A protein surface that mixes charged and greasy side chains poses an awkward chemical problem. A binder gains by covering the greasy parts, but every charge it buries loses water and needs a new partner. Here that surface belongs to a LytTr DNA-binding domain-containing protein from Cohnella, and the binder is a nanobody. All structures and binding effects below are model predictions, not experimental findings.

Target: MQLTVTRDIEGKSGISNLPVRDILFLQSDLTSKWIAVHTLDDQFYIPGTLIYWTEALKQGGYQFEKVDRNIVVHVPRICKMDRIFVKAYFEIETTSQSKSITLSQKHFKLLDKQLRGVQGIVYI

Starting nanobody: DVQLQASGGGSVQAGGSLRLSCVASQNLNRFIQLGWYRQVPGSQRERVALIVREEPSYAGSVEGRFTISRDNAKNSIYLQMNNLKPEDSAVYYCRAAGAGSYWGQGTQVTVSS

Predicted starting complex, target first:
């Protein structure tokens, strides 16, 4: 399944198709009506609300979970959890430029429960 | 310990194809991340392609040209490399990571113009 996206918030870059499996997390801008769609190396945009897209993706059979007011994560893409800085990562070898999400302690515990059965999750 | 044995490298002209293989000594399902990395002397090892759980992803420089796959019955990870460019020349390392982190010994890929 694919999502229609743009590379800019004004749509001037034109339309691209992004596999939903490549989405790491969605991030809304609290002051505008666009959503950043984060992949491992890139960032795209869709219009609308996090509530709308979260529901649409869940009904499509994808496991997306709200983890902040403005962040929805694709749970199967998480592979590393940082207990000290309360972060989730999407690759094992991380740098300061790697994609990550910062979580509340509450949402960290919720994700931890969802990840209990997954072999090989790295905790640091 | 888990051993990873990489193979399939070689020399090829630009535009050619190669298929890399990596055989693990244990079942791949224990690893949350499988992947291929590459390194040119004097540079840091860079990510080429990953499988996280069942989902593949690619570095932008190889998107559309390379395909990562796995065969659980053979405990093997593959990298199909098409439309090769001289910039793809490197030592390629397979990796299995999760509960432990393991690297293959590397296999040289050389693409001539």
């Amino acid at each position: 399944m694919q999502l229609t996206v743009t590379r800019d918030i004004e749509g001037k870059s034109g339309i691209s198709n992004l596999p939903v499996r490549d989405i790491l997390f969605l991030q809304s801008d609290l002051t505008s009506k666009w959503i950043a769609v984060h992949t491992l190396d890139d960032q795209f945009y869709i219009p609308g609300t996090l509530i709308y897209w979260t529901e649409a993706l869940k009904q499509g059979g994808y496991q997306f979970e709200k983890v902040d007011r403005n962040i929805v994560v694709h749970v199967p893409r998480i592979c590393k959890m940082d207990r000290i800085f309360v972060k989730a990562y999407f690759e094992i070898e991380t740098t300061s430029q790697s994609k990550s999400i910062t979580l509340s302690q509450k949402h960290f515990k919720l994700l931890d429960k969802q990840l209990r059965g997954v072999q090989g999750i790295v905790y640091i | 310990d888990v051993q990873l044995q990489a193979s399939g490298g070689g020399s090829v002209q630009a535009g050619g194809s190669l298929r890399l293989s990596c055989v693990a000594s244990q079942n791949l399902n224990r690893f949350i991340q499988l992947g291929w990395y590459r390194q040119v002397p004097g540079s840091q090892r860079e990510r080429v392609a990953l499988i996280v759980r069942e989902e593949p992803s690619y570095a932008g420089s190889v998107e559309g040209r390379f395909t990562i796959s796995r065969d659980n019955a053979k405990n093997s990870i593959y990298l199909q490399m098409n439309n090769l460019k001289p910039e793809d020349s490197a030592v390629y390392y397979c990796r299995a990571a999760g509960a432990g982190s393991y690297w293959g010994q590397g296999t040289q890929v050389t693409v001539s113009s």

Residues are numbered sequentially along each chain, not by an antibody scheme. A script picks the edits, always on the nanobody, and each design is compared with the incumbent, the best so far. Edits carry forward only when their design takes over. The first incumbent is the starting nanobody, which the model cannot place reliably on the target.

## Design 1: S57D + A99G

Ser57 sits in the binder's CDR2 loop and Ala99 in CDR3, neither with known contacts. Should S57D + A99G go into affinity maturation?

Prediction: No, the pair seems to undermine binding. One edit adds a negative charge and the other backbone freedom, but the placement stays uncertain and their effects cannot be separated.

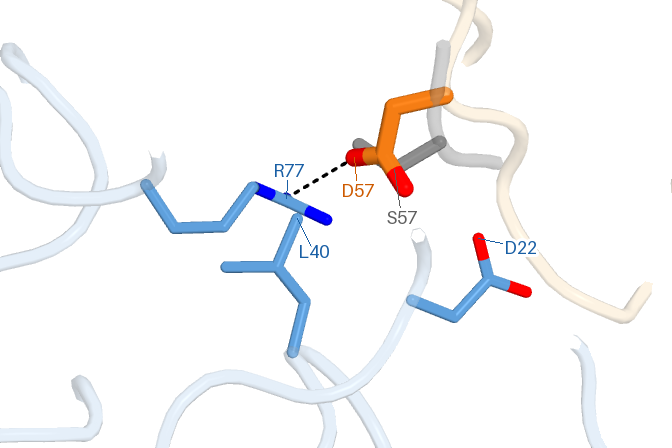
S57D near target Asp22, Leu40 and Arg77, with the old side chain gray, the new one orange and target residues blue. Dashes in these pictures mark polar contacts in a single prediction; the description keeps to bonds found in a majority of the models.

## Design 2: R53V

The binder's Arg53, in CDR2, has no established partner. Does the R53V variant hold onto the target as well as the incumbent?

Prediction: No, it holds on less well. Valine gives up both charge and reach, though without a dependable structure we cannot say which matters.

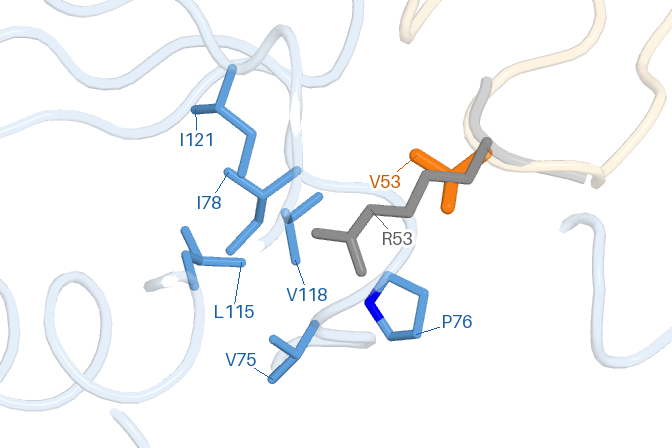
R53V near target Pro76, Leu115 and Val118.

## Design 3: Q33Y + Y58R

The binder's Gln33 (CDR1) and Tyr58 (CDR2) have no defined contacts. Is Q33Y + Y58R worse at binding than the incumbent?

Prediction: Yes, it is worse. The new ring and positive charge leave the complex unresolved, and either could be responsible.

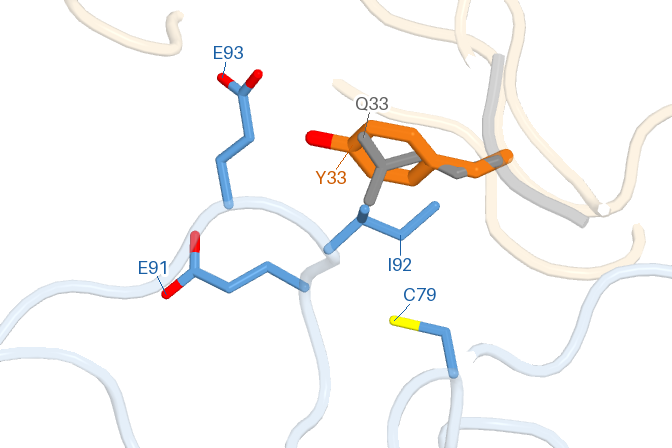
Q33Y near target Glu91, Ile92 and Glu93.

## Design 4: L50H

What the binder's Leu50 touches from CDR2 is unknown. What happens to affinity with L50H?

Prediction: Affinity falls. A polar ring replaces a greasy side chain, but no trustworthy contacts emerge to explain the drop.

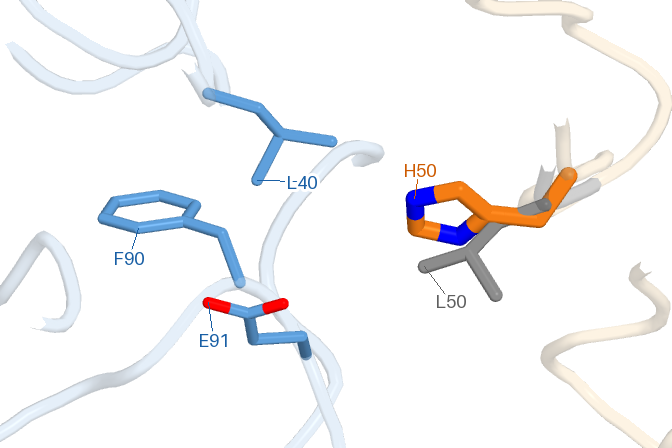
L50H near target Leu40, Phe90 and Glu91.

## Design 5: L50M + E55D

Like Leu50, the binder's Glu55 lies in CDR2 without an identified partner. Should L50M + E55D go forward?

Prediction: No, it appears to weaken binding. Both edits are conservative, one staying greasy and one acidic, and the uncertain structure offers no reason.

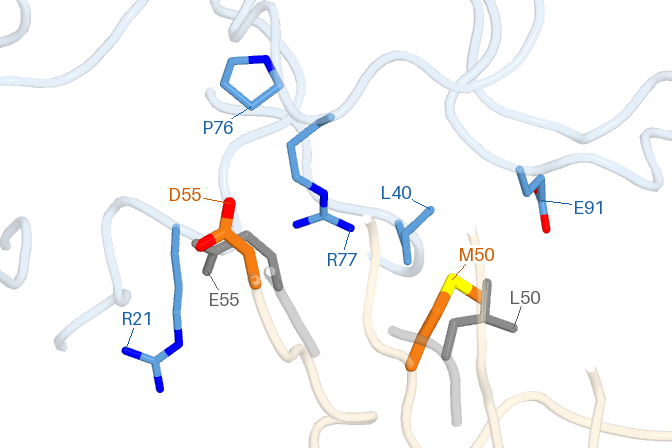
L50M + E55D near target Arg21, Leu40, Arg77 and Glu91.

## Design 6: R53M

We return to the binder's Arg53, its contacts still undefined. Does R53M keep the incumbent's grip?

Prediction: No, the grip loosens. The placement remains doubtful, but methionine preserves much of arginine's length, suggesting that reach alone is not enough.

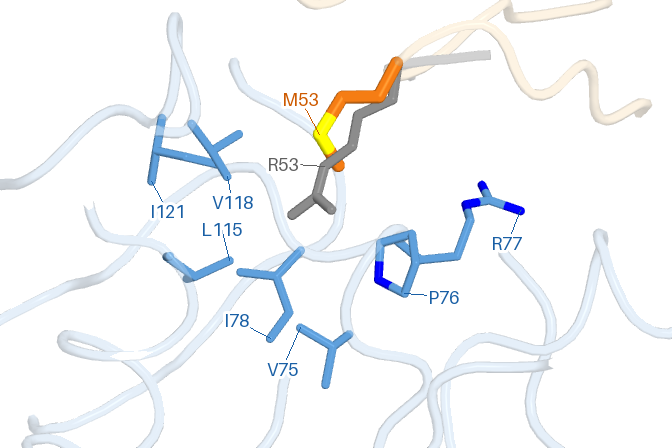
R53M near target Pro76, Val118 and Ile121.

## Design 7: Y58F

This edit removes the hydroxyl from the binder's Tyr58, which has no known partner. Is Y58F worse at binding than the incumbent?

Prediction: No, it is about equivalent. The hydroxyl seems to matter little, the complex stays unsettled, and the incumbent remains.

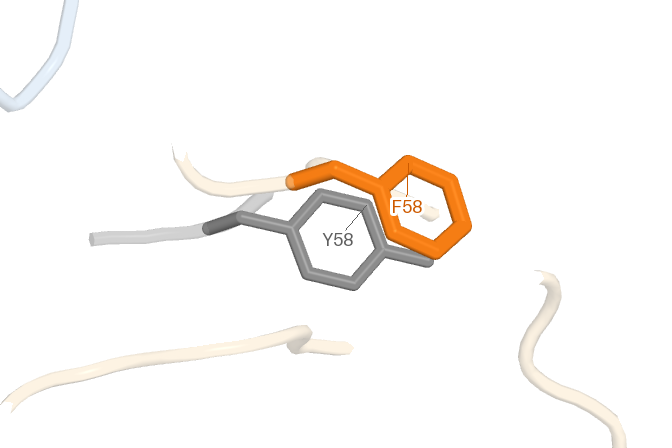
Y58F, with no target residue close enough to draw.

## Design 8: G98N

The binder's Gly98 lies in CDR3, with no contacts to go on. How does affinity respond to G98N?

Prediction: It falls. Glycine allows unusually free backbone bending, which this loop may need, but there is no reliable structure to check.

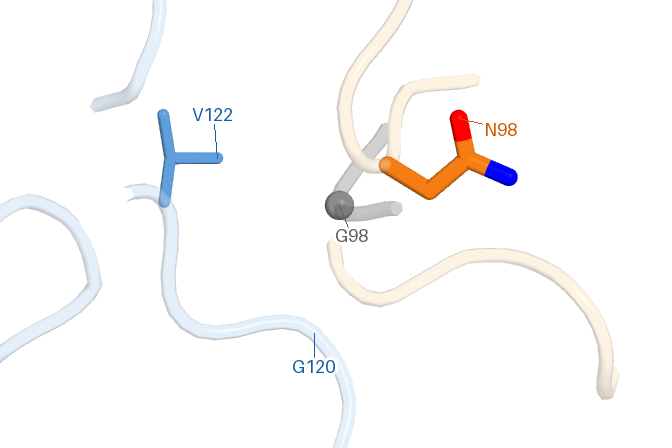
G98N near target Gly120 and Val122.

## Design 9: I32Y

The binder's Ile32, in CDR1, also lacks assigned contacts. Does I32Y deserve a place in affinity maturation?

Prediction: No, it seems to harm binding. The larger, more polar tyrosine may fit poorly, although the model still cannot position the nanobody.

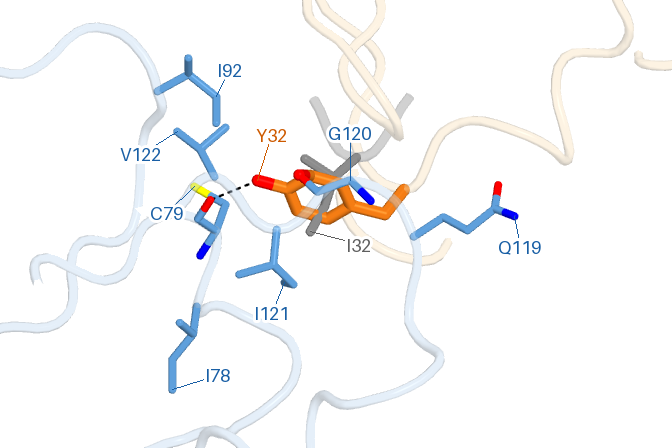
I32Y near target Cys79, Ile92 and Ile121.

## Design 10: V52Y

The binder's Val52 is a compact CDR2 residue with no settled partner. Does V52Y hold the target as well as the incumbent?

Prediction: No, less well. The ring could be too bulky, but with the placement unresolved that is a guess.

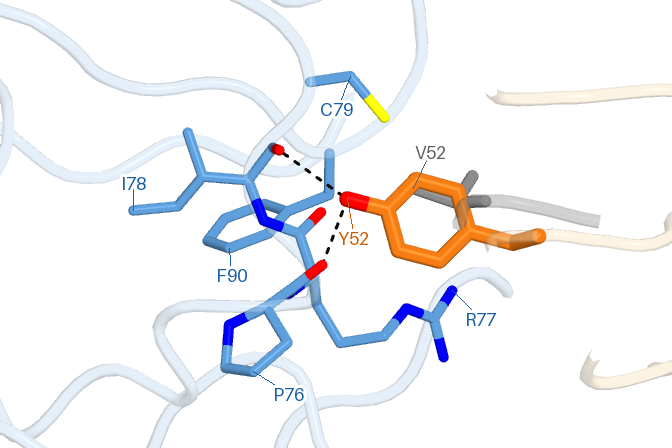
V52Y near target Pro76, Arg77 and Phe90.

## Design 11: R53E

This edit reverses the charge of the binder's Arg53, whose partners remain unknown. Is R53E the poorer binder?

Prediction: Yes, it is worse. No firm contacts explain why, but greasy and acidic replacements have now both fallen short of arginine.

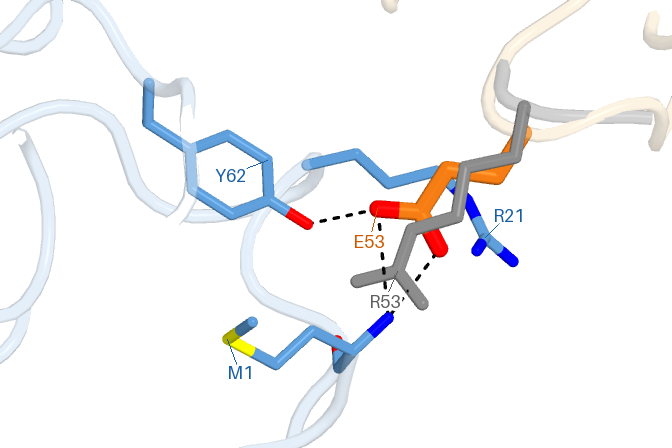
R53E with target Met1, Arg21 and Tyr62, the old binder laid onto the new pose.

## Design 12: Y58D

Here a small acid replaces the binder's Tyr58, still without defined contacts. What does Y58D do to affinity?

Prediction: Affinity rises sharply, and this design becomes the incumbent. The model now places the nanobody with confidence. Its Asp58 forms a salt bridge with target Arg21 and a backbone hydrogen bond with target Asp22. The charge pairing, which neither tyrosine nor phenylalanine can offer, probably helps fix the orientation.

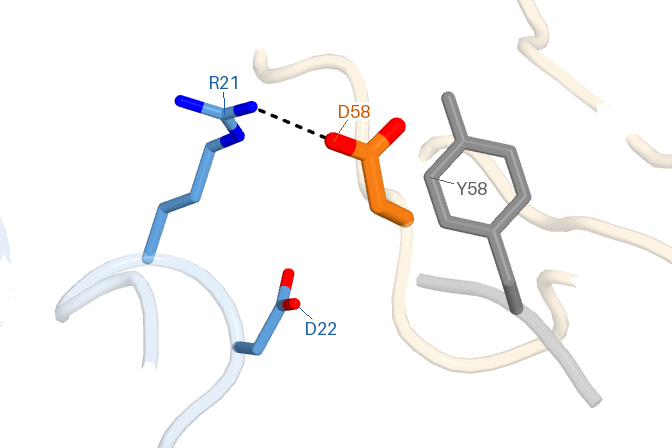
Y58D with target Arg21 and Asp22, the old binder laid onto the new pose.

## Design 13: Q33E + D58Y

The binder's Gln33 rests against target Glu91 and Ile92 and hydrogen-bonds to the latter's backbone, while its Asp58 engages target Arg21 and Asp22. Should Q33E + D58Y advance?

Prediction: No, it seems to undermine binding severely, and the defined placement is lost. Restoring tyrosine undoes the previous gain, which could be explanation enough. The binder's Glu33 might also repel target Glu91, but this design cannot isolate that.

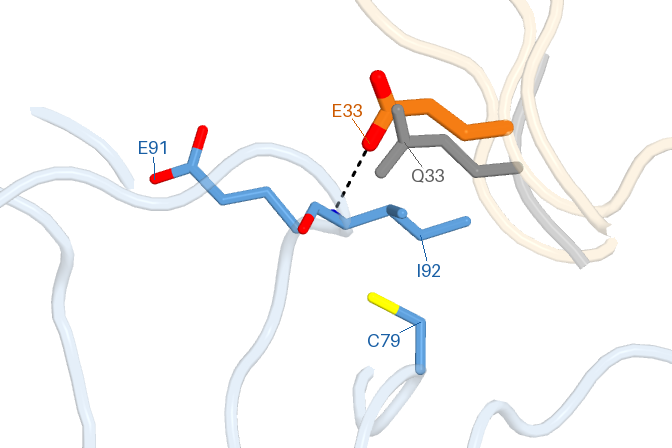
Q33E near target Cys79, Glu91 and Ile92.

## Design 14: E55Y

In the incumbent, binder Glu55 makes no lasting contact with the target. Does E55Y hold on as well?

Prediction: Yes, and even better, so it takes over. The binder's Tyr55 lies against target Arg21, His74, Pro76 and Arg77. Next door, binder Pro56 trades a backbone hydrogen bond to target Arg21 for packing against it. A broad ring suits proline and the flat faces of arginine and histidine, which likely explains the gain.

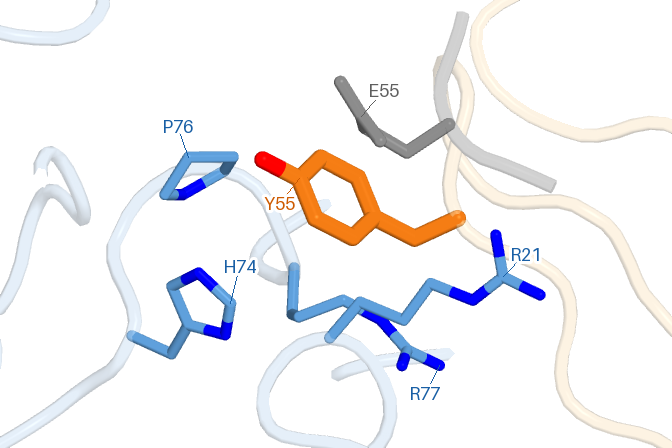
E55Y among target Arg21, His74, Pro76 and Arg77.

## Design 15: D58H

With Tyr55 in place, the binder's Asp58 no longer has a steady partner. Is D58H worse at binding than the incumbent?

Prediction: No, it is better and becomes the incumbent. The binder's His58 only grazes target Asp41, and its Pro56 stops packing against target Arg21, so the contacts do not account for the gain. The acid that helped earlier appears dispensable in this background.

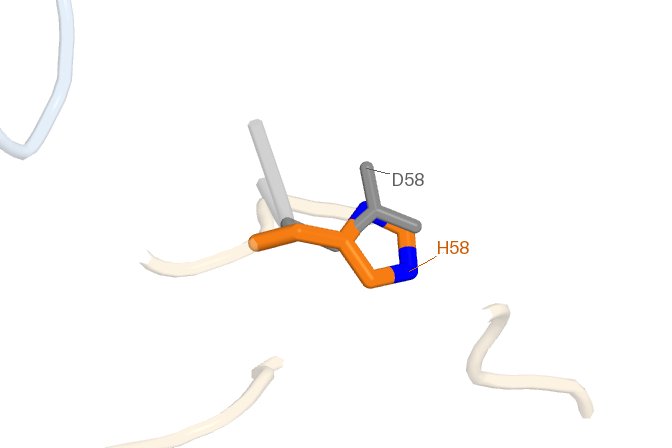
D58H, with no target residue near enough to show.

## Design 16: V52T + Y55R

The binder's Val52 brushes target Pro76, Arg77, Cys79 and Phe90, while its Tyr55 covers target Arg21, His74, Pro76 and Arg77. What happens to affinity with V52T + Y55R?

Prediction: It falls steeply. Binder Thr52 presses on target Arg77, and binder Arg55 keeps only target Pro76 and Arg77. The binder's Gln33 and Tyr37 lose hydrogen bonds to target Glu93, and its Ile32 leaves target Ile92. New contacts, including binder Trp103 against target Glu93, apparently do not compensate. Putting a positive charge among the target's arginines is a plausible cost, but both edits may contribute.

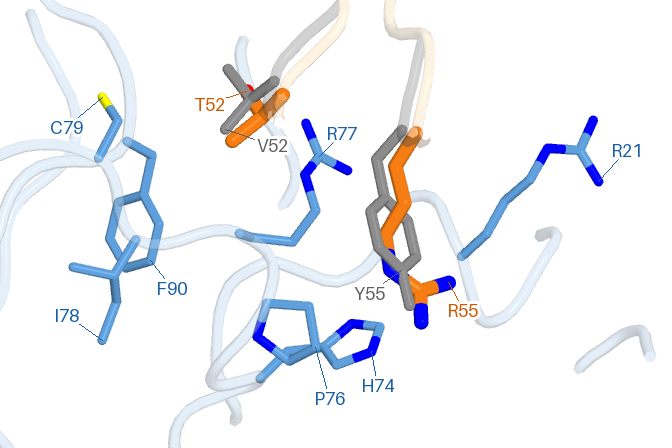
V52T + Y55R near target Arg21, His74, Pro76, Arg77 and Phe90.

## Design 17: V52S

This time the binder's Val52, with those same light contacts, changes alone. Should V52S go into affinity maturation?

Prediction: No, it seems to weaken binding. Binder Ser52 retains only a faint touch on target Phe90. The binder's Gln33 and Tyr37 again lose their hydrogen bonds to target Glu93, with Gln33 turning to target Phe90 and Glu91. Since tyrosine also fared worse at position 52, valine's modest, greasy shape may be what seats the loop.

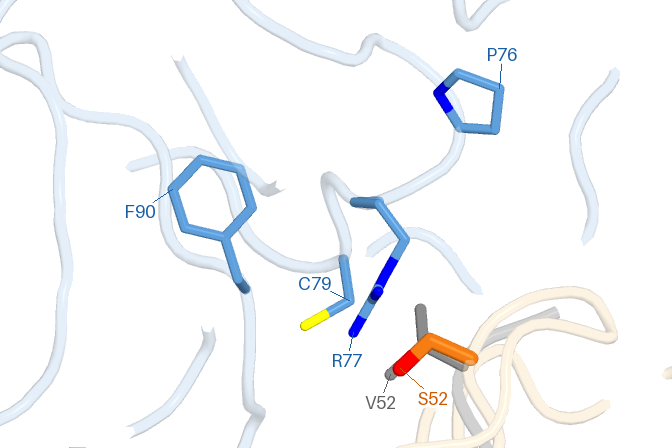
V52S near target Pro76, Arg77, Cys79 and Phe90.

## Design 18: S57D + S101F

The binder's Ser57 hydrogen-bonds to target Arg77, and its Ser101, in CDR3, has no stable contact. Does S57D + S101F hold on as well as the incumbent?

Prediction: Yes, better still, and both edits carry forward. Binder Asp57 forms a salt bridge with target Arg77 and leans on target Leu40, though it sits near the like charge of target Asp22. Binder Phe101 covers target Ile92 and Val122. Binder Tyr37 gains packing against target Glu93 as binder Arg95 loses it.

Charge pairing and greasy burial could both help, so neither edit gets sole credit. S57D also appeared in the unfavorable first design, but with another companion and background.

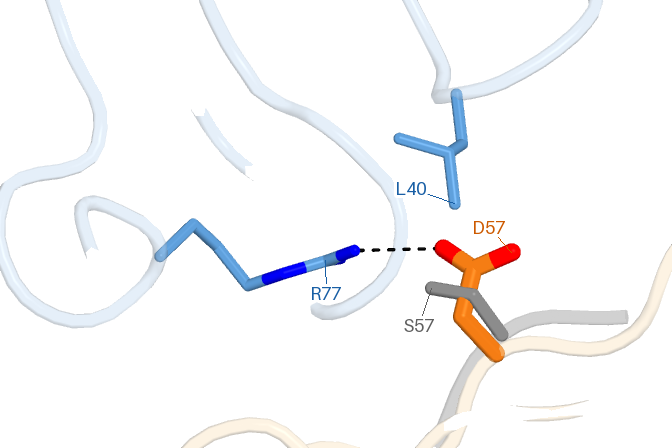
S57D beside target Leu40 and Arg77.

## Design 19: A59H + R95F

The binder's Ala59 (CDR2) just reaches target Asp41, and its Arg95 (CDR3) forms a salt bridge with target Glu93. Is A59H + R95F worse at binding than the incumbent?

Prediction: Yes, far worse, and the model can no longer place the nanobody reliably. Phenylalanine cannot balance the charge of target Glu93, a likely cost, though crowding by binder His59 cannot be excluded.

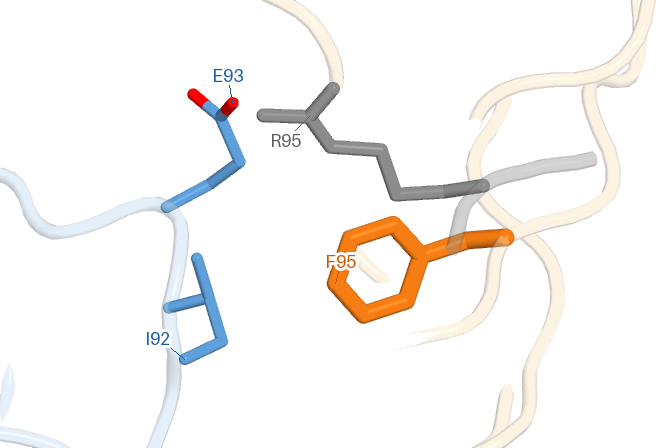
R95F near target Ile92 and Glu93.

## What this target wants

Design 18 is the best overall. It carries E55Y + S57D + Y58H + S101F, has a confidently modelled interface and is predicted to bind far better than the start.

Final nanobody: DVQLQASGGGSVQAGGSLRLSCVASQNLNRFIQLGWYRQVPGSQRERVALIVREYPDHAGSVEGRFTISRDNAKNSIYLQMNNLKPEDSAVYYCRAAGAGFYWGQGTQVTVSS

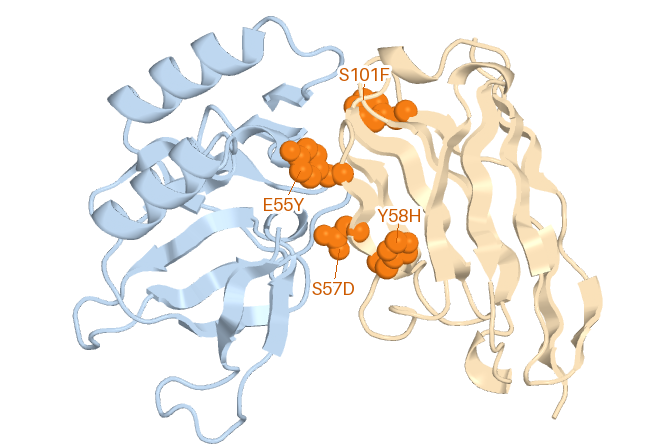
The final complex, with the target pale blue, the binder pale orange and side chains that differ from the start as orange spheres.

The predictions favor nonpolar cover for the target's Ile92 and its surroundings. Binder Ile32, Ala97 and Phe101 all meet that residue, with Ile32 extending to target Cys79, Gly120 and Ile121, and Phe101 to target Val122. Binder Gln33 adds a hydrogen bond to the backbone of target Ile92. At the target's Arg21, His74, Pro76 and Arg77, they favor an aromatic ring from binder position 55.

Matched charges complete the modelled interface: binder Asp57 with target Arg77, binder Arg95 with target Glu93, and framework Arg47 with target Asp41 and Glu91. Framework Tyr37 also rests against target Glu93. Binder position 53 does best as arginine, which lies against target Pro76 and Val118, and position 52 as valine. Position 58 depends on context, favoring aspartate over tyrosine at first and histidine over aspartate once Tyr55 is present.

The predictions argue against enlarging or shrinking binder Val52 and against replacing Arg53. On evidence from the unsettled starting complex, they also disfavor I32Y, L50H and G98N. More tentatively, since these edits came in pairs, avoid a positive charge at binder position 55, an acid at 33 and the loss of Arg95.